# A nanobody against a family 25 glycosyltransferase

An aspartate sits beside a lysine on a helix of the target, a glycosyltransferase family 25 protein from Gammaproteobacteria. A nanobody meets this charged pair and the neighbouring strand and loops. All structures and outcomes here are computed, not measured.

Target sequence: MRNLKSIYILSVKGSPRQANFKTFPFKYSFFYAISLDQLDVFDDDASFNKYKRIVRNTEKSCTLSHISIAKDFLGKNHDWLIILEDDAVIVGDFEKLLSSLDNHKFNRPTALIIGHSKTDPRFSIVQRLKQPLYNPFYIGDFRFGKKEVNYIGTVSYILNYPAAQILAKMDRPYWVADDWIEIEKKGINVFHIEENIIYENLDGVSSTGNKVYIRHDIYKKPISNIMSIIYHQVKFFLKEKCHF

Starting nanobody: QVQLVESGGGLVQAGGSLRLSCAVSGRTAFLRALGWFRQAPGKEREFVAGINTNNGETYVADSAKGRFTISRDNAKNSVYLQMDSLKPEDTALYYCAAGGYSSEELAYNPSGWDYWGQGTQVTVSS

In silico complex, binder last:
Amino acid sequence: MRNLKSIYILSVKGSPRQANFKTFPFKYSFFYAISLDQLDVFDDDASFNKYKRIVRNTEKSCTLSHISIAKDFLGKNHDWLIILEDDAVIVGDFEKLLSSLDNHKFNRPTALIIGHSKTDPRFSIVQRLKQPLYNPFYIGDFRFGKKEVNYIGTVSYILNYPAAQILAKMDRPYWVADDWIEIEKKGINVFHIEENIIYENLDGVSSTGNKVYIRHDIYKKPISNIMSIIYHQVKFFLKEKCHF
Amino acid sequence: QVQLVESGGGLVQAGGSLRLSCAVSGRTAFLRALGWFRQAPGKEREFVAGINTNNGETYVADSAKGRFTISRDNAKNSVYLQMDSLKPEDTALYYCAAGGYSSEELAYNPSGWDYWGQGTQVTVSS
Repeated sequence: MRNLKSIYILSVKGSPRQANFKTFPFKYSFFYAISLDQLDVFDDDASFNKYKRIVRNTEKSCTLSHISIAKDFLGKNHDWLIILEDDAVIVGDFEKLLSSLDNHKFNRPTALIIGHSKTDPRFSIVQRLKQPLYNPFYIGDFRFGKKEVNYIGTVSYILNYPAAQILAKMDRPYWVADDWIEIEKKGINVFHIEENIIYENLDGVSSTGNKVYIRHDIYKKPISNIMSIIYHQVKFFLKEKCHF
Repeated sequence: QVQLVESGGGLVQAGGSLRLSCAVSGRTAFLRALGWFRQAPGKEREFVAGINTNNGETYVADSAKGRFTISRDNAKNSVYLQMDSLKPEDTALYYCAAGGYSSEELAYNPSGWDYWGQGTQVTVSS
């Protein structure tokens, strides 16, 4: 029996970015972001206690929107929830990844992160060296595993049904949507694809700020980047190869 | 945390019309659907109509298609059921419900709806 998949595109009502999906070859639904006048379910006090800052209203809407998608998904009784944001750019073989899910099963609540919002695909080698993949496994031809990262965005990820159930039960969320470490504390196993197949659009005309951050980070601090690579590669060797 | 209050029920002759209203209050961000169910004496509660709170799509049960229309006023935080061409068979206690499924196929199960009003009586005379 084939695994049933639901694809949601998170967008804002009336956004011109919805046209980017006019020729998208998969069945999908748009989900419109939670209105900024409906944020009272967000737990501001718990959020402040965790982050020591005031979370922006757009960040609250993002968290509530992703939880609302999970709640809607449960009603469809499908096996896999695939989320893309409306500025997602597919650079890898998304169709092959979706087909590979047909023959794969996780018994535990699982999230598969397949996109990155804070980097540029032209610099993927630097990213991979700074963020090595621990305890790798395959889904088809795609390597997944653990990465020691957080706050990498929510441009695209996949949940199995048990993971969606966990998110759907959240009535008073307090975390930012891409706080994947906090999400793991909820009982969801979070795995990262080794080589991201989806990125956020970073062009200056259509992007917000991530392209400037990526270029600034790479070219302005070359010694810091080299030292970070060395540190993480040595740590990876000790942990993965020597079981240390 | 969500409250639902129905109004607009009453006695009407067959062929007539009524408009039911439901005022929705509380923390509504996670409601996926708003809808109407009805229950005639001695029968199970049955789905009448529903509306998706995210995209506004509506679903109407086969027994009411072409006669009943569901709508929502987001500014007033209210949902309405316009009932036209009423039949004696439509006589029932009508309930407003919230938090159910966003698809017609799954909306029929009352156990999938989280919040309920107290109901408003509709009586259609011959």

Numbering runs sequentially along each chain, without an antibody scheme. Changes always belong to the nanobody, and each round builds on the best design so far.

## The binding loops around the helix

Round 1 makes R27N/F30Y/L106Y. In CDR1, Arg27 lies against target Asp40, Val41 and Arg172, while Phe30 nestles among target Val41, Leu64, Ile67, Lys71, Asp171 and Pro173. Leu106, in CDR3, rests on target Gly75. The predicted call is much reduced binding. No reliable pose emerges. Tyrosine's hydroxyl may suit the largely nonpolar pocket poorly, but it is not tested alone.

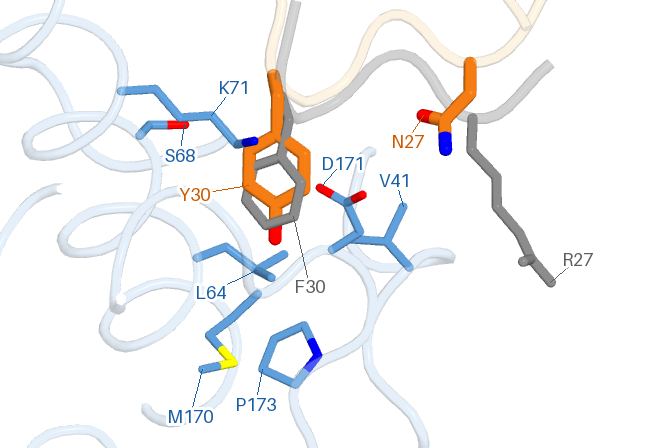
F30Y and R27N near target Val41, Leu64 and Pro173, with old side chains gray, new ones orange and target residues blue. Throughout, dashed lines are the polar contacts of just the one model drawn; the discussion ignores those that don't recur across predictions.

Round 2 makes R32F/L106D/A107I. Arg32, in CDR1, lies on target Lys71 and Asp72, Leu106 covers target Gly75, and Ala107 has no lasting contact. Predicted affinity declines steeply. The model cannot place this variant with confidence, so contacts offer no explanation.

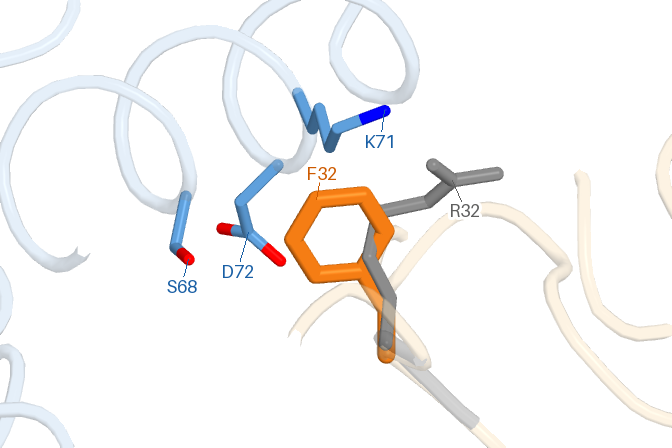
R32F beside target Ser68, Lys71 and Asp72.

Round 3 makes R27W/R32E/L106H, replacing the arginines at target Arg172 and Asp72 and the leucine over target Gly75. The prediction places it far below the best design so far. Its position is unresolved. Glu32 might be repelled by target Asp72, though either accompanying change could be responsible.

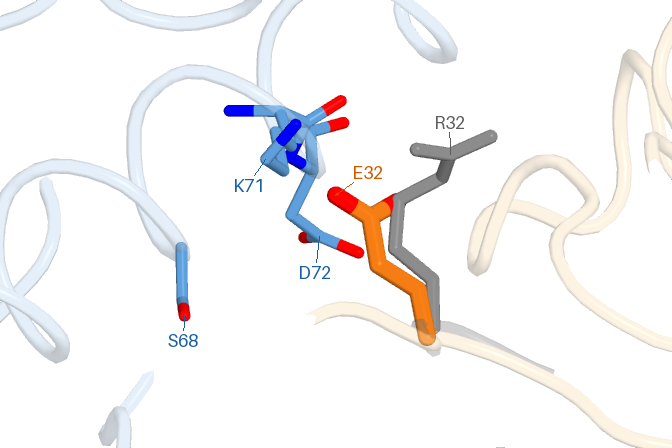
R32E beside target Ser68, Lys71 and Asp72.

Round 4 makes G26L/R32F/Y101L. Gly26 grazes target Asp40, Arg32 meets the charged pair, and Tyr101 rests on target Gly75. With these changes, we expect much looser binding. No dependable complex forms. R32F recurs from round 2, which casts suspicion on a rigid ring here without isolating it.

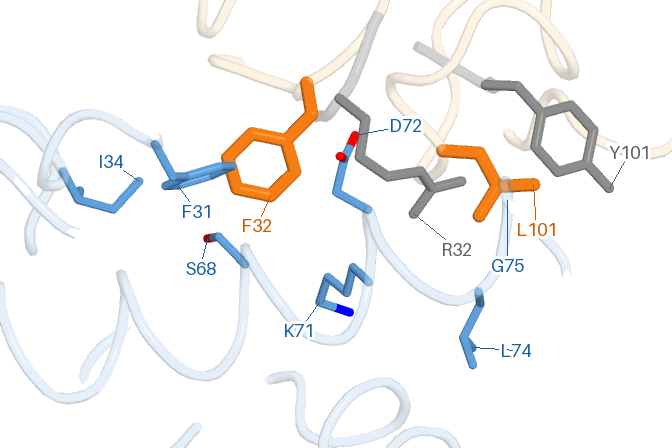
R32F and Y101L near target Phe31, Lys71, Asp72 and Gly75.

## The strand and the face of the helix

Round 5 makes N54F/Y101P/S102E. Asn54, in CDR2, contacts target Phe31 and Tyr32 and hydrogen-bonds to the latter's backbone. Tyr101 lies on target Gly75, and Ser102 hydrogen-bonds to target Asp72. This binder is predicted to greatly underperform the best design so far. Its pose is uncertain. Phenylalanine cannot supply asparagine's side-chain hydrogen bond, and glutamate would bring like charge toward target Asp72, so several causes are plausible.

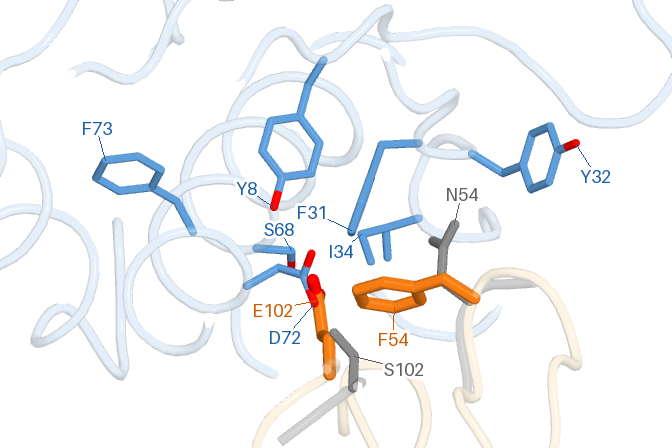
N54F and S102E near target Phe31, Tyr32 and Asp72.

Round 6 makes R32L alone, replacing the arginine that lies across target Lys71 and Asp72. The predicted call is enhanced binding, and the change is carried forward. Leu32 keeps both contacts and adds target Phe31 and Ser68. A compact nonpolar side chain probably fits between strand and helix better than a long charged one, despite the nearby aspartate.

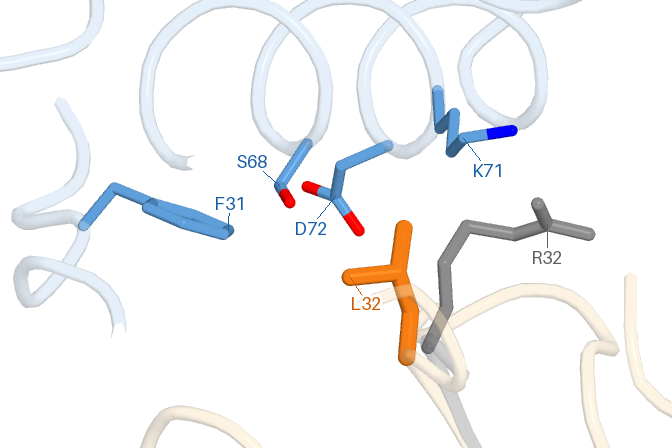
R32L among target Phe31, Ser68, Lys71 and Asp72.

Round 7 makes E57D/G100P. Neither Glu57 in CDR2 nor Gly100 in CDR3 touches the target consistently. Predicted affinity improves, and both changes stay. Pro100 now leans on target Lys71, Leu32 gives up that contact, and the nanobody's Phe30 gains target Ser68. Asp57 remains out of contact. Proline may stiffen the loop while covering the lysine's hydrocarbon stem, but the two changes are not separated.

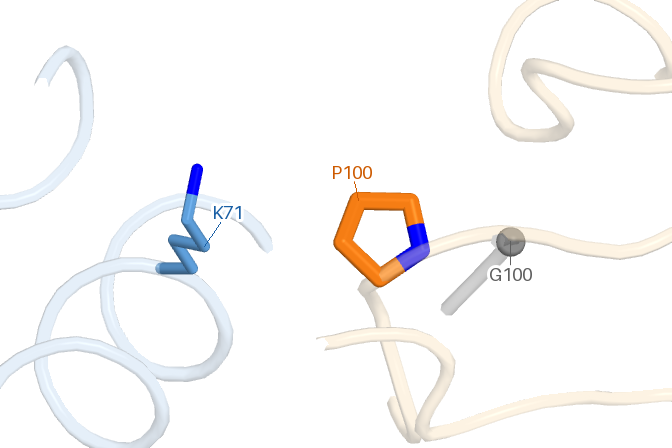
G100P beside target Lys71.

Round 8 makes D57E/L106T/A107I. Of the old residues, only Leu106 has a steady contact, with target Gly75. The prediction ranks it below the best design so far, so it is set aside. Thr106 still meets that glycine, Glu57 and Ile107 make no regular contact, and Ser103 gains target Lys76. These contacts do not explain the decline.

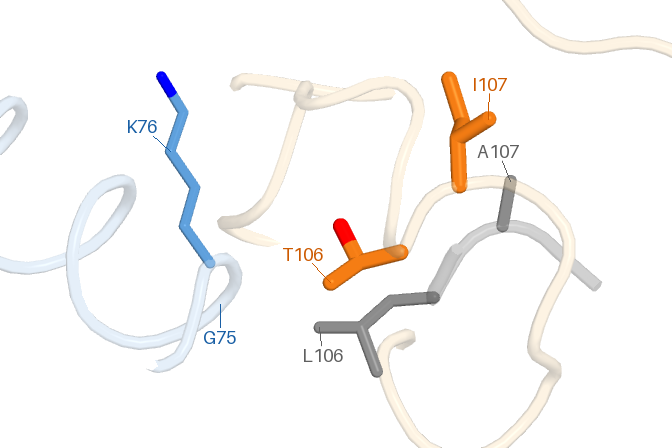
L106T and A107I near target Gly75 and Lys76.

## CDR1 and the target's loops

Round 9 makes T28L/A29R. Thr28 now hydrogen-bonds to target Gln38, and Ala29 tucks against target Gln38 and Val41. With this pair, we expect much weaker binding. The model finds no convincing placement. Leucine lacks threonine's hydroxyl, and arginine may be too large for alanine's space.

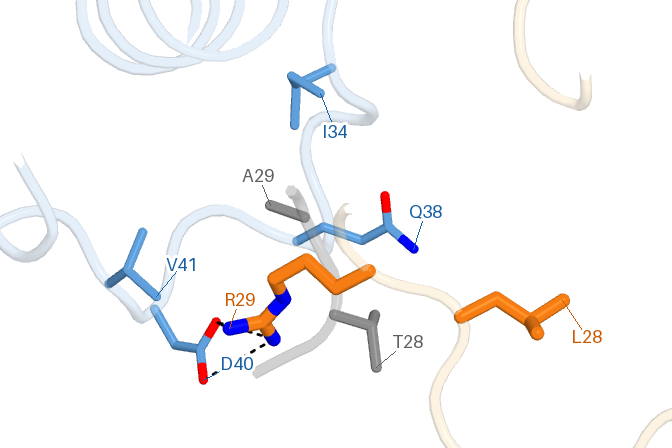
T28L and A29R near target Ile34, Gln38, Asp40 and Val41.

Round 10 makes R27L/F30Q. Arg27 by now hydrogen-bonds to the backbone of target Asp40, although it also sits near the like charge of target Arg172. Phe30 fills the pocket lined by target Val41, Leu64, Ile67 and Pro173. This binder is predicted to fall far short of the best design so far. It has no trustworthy pose. Both variants at position 30 add polarity to a greasy site, a possible cause, but both also remove Arg27.

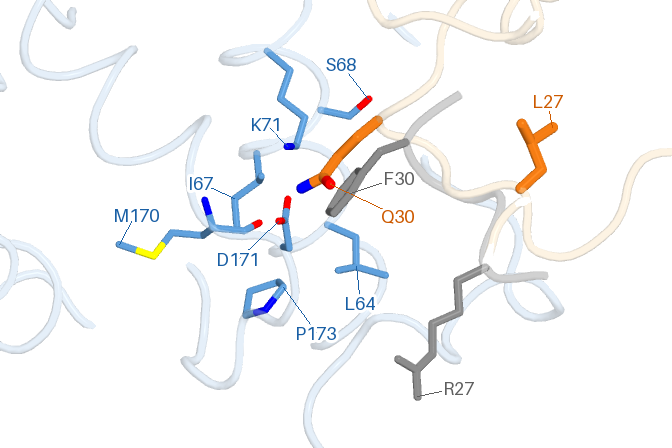
F30Q and R27L near target Leu64, Ile67, Lys71 and Pro173.

## The helix end and the flanking contacts

Round 11 makes G26N/S102V/S103R. Gly26 brushes target Asp40, Ser102 hydrogen-bonds to target Asp72 through both backbone and side chain, and Ser103 skims target Asp72 and Gly75. The predicted call is sharply reduced binding. Arg103 reaches target Gly75, but Asn26 and Val102 hold no steady contact. Arg27 lets go of target Asp40 and Val41, while Asn52 picks up a hydrogen bond to target Asp72. Losing the serine's bonds may let the nanobody shift, and the new contacts apparently do not compensate.

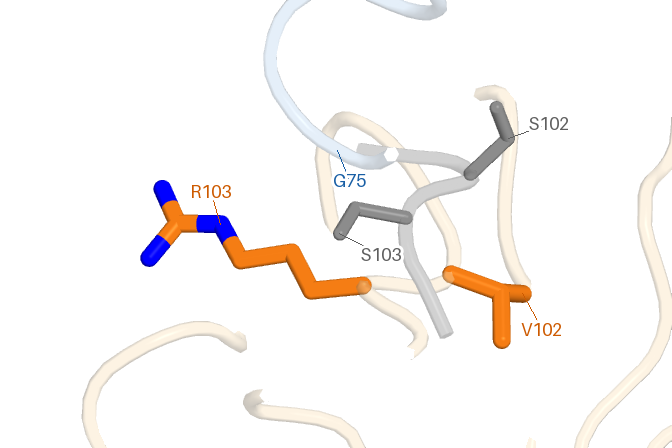
S102V and S103R near target Gly75.

Round 12 makes T28L/L32R/N55F. Thr28 bonds to target Gln38, Leu32 contacts target Phe31 and Asp72, and Asn55 rests on target Tyr32. Predicted affinity drops heavily. No clear pose results. Restoring arginine undoes the change of round 6, though the other two changes may also contribute.

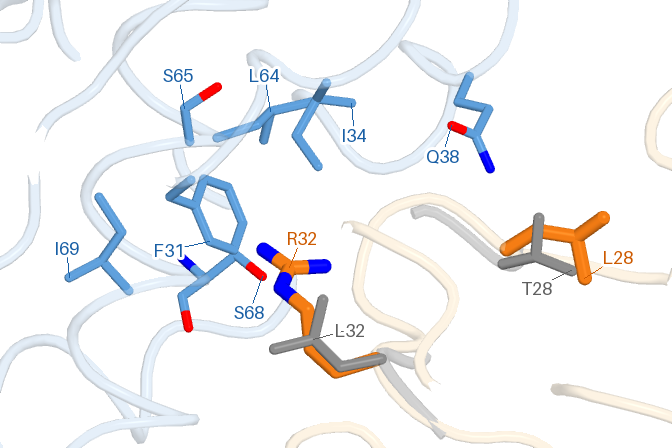
L32R and T28L near target Phe31, Ile34, Gln38 and Ser68.

Round 13 makes S103D/L106N/W113Y. Ser103 only grazes target Asp72 and Gly75, Leu106 lies on that glycine, and Trp113 has no persistent contact. The prediction puts it above the best design so far, and all three changes are kept. Asn106 retains the contact with target Gly75 and adds a hydrogen bond to its backbone. Glycine leaves its backbone accessible, so a well-placed amide plausibly helps. Tyr113 makes no steady contact, and Asp103 brings like charge near target Asp72, so not every change need be beneficial.

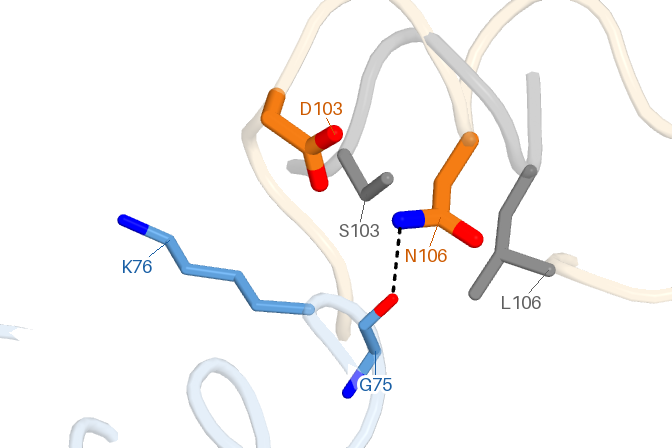
L106N and S103D near target Gly75 and Lys76.

Round 14 makes N54Y alone. Asn54 lies against target Phe31 and Tyr32, bonded to the tyrosine's backbone. With this change, we expect far looser binding. The complex is no longer confidently modelled. As with phenylalanine in round 5, a bulky ring probably cannot reproduce the small amide's fit against the strand.

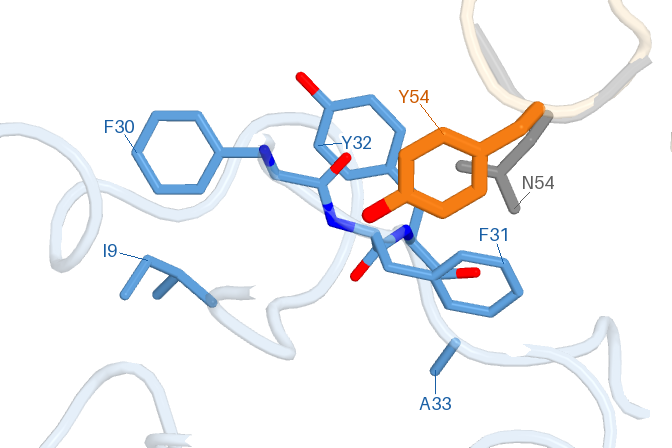
N54Y near target Phe30, Phe31 and Tyr32.

Round 15 makes L32R/N55H. Leu32 touches target Phe31 and Asp72, and Asn55 touches target Tyr32. This binder is predicted to trail the best design so far by a wide margin. No firm pose appears. The result agrees with a preference for leucine at position 32, but leaves the effect of His55 unknown.

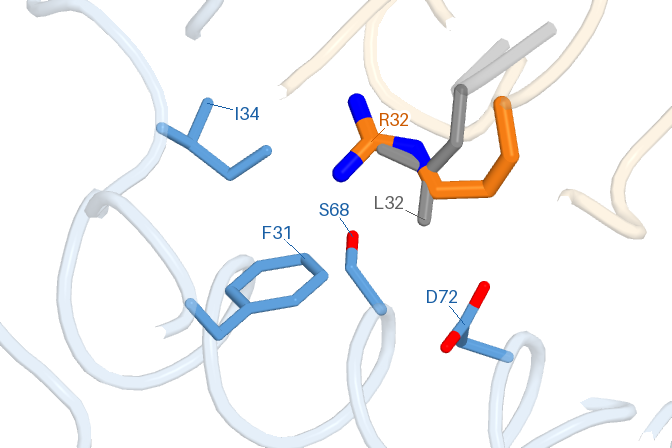
L32R near target Phe31, Ile34, Ser68 and Asp72.

## The whole interface

The overall best comes from round 13 and carries R32L/E57D/G100P/S103D/L106N/W113Y. It is predicted to bind far better than the starting nanobody, with a confidently modelled interface.

Final nanobody: QVQLVESGGGLVQAGGSLRLSCAVSGRTAFLLALGWFRQAPGKEREFVAGINTNNGDTYVADSAKGRFTISRDNAKNSVYLQMDSLKPEDTALYYCAAGPYSDEENAYNPSGYDYWGQGTQVTVSS

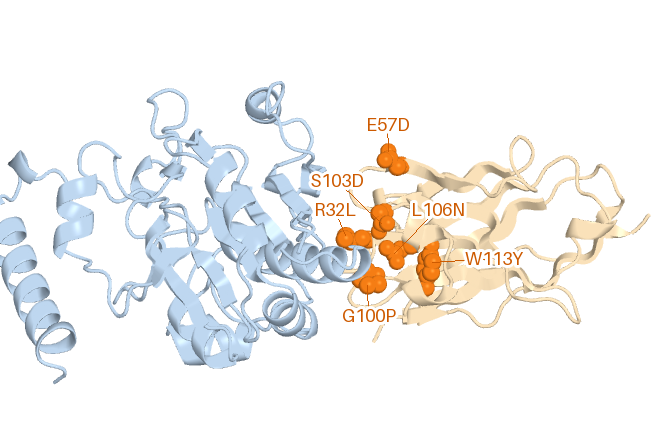
The final complex, with the target pale blue, the nanobody pale orange and the side chains that differ from the start as orange spheres.

The predictions favor a compact aliphatic residue at nanobody position 32, against target Phe31 and Asp72, and a small amide at position 54, bonded to the backbone of target Tyr32. Single changes support these two preferences.

The remaining evidence comes from combined changes. It favors keeping the nanobody's Phe30 in the nonpolar pocket, with Arg27, Thr28 and a small Ala29 along the target loop from Gln38 to Val41. In CDR3, it favors Pro100, an aromatic Tyr101 over the helix, Ser102 bonded to target Asp72, and Asn106 bonded to the backbone of target Gly75.

The predictions argue against aromatic rings at position 54 and arginine at position 32. More tentatively, they disfavor polar replacements at position 30, phenylalanine or glutamate at position 32, and giving up the hydroxyl of Thr28 or Ser102.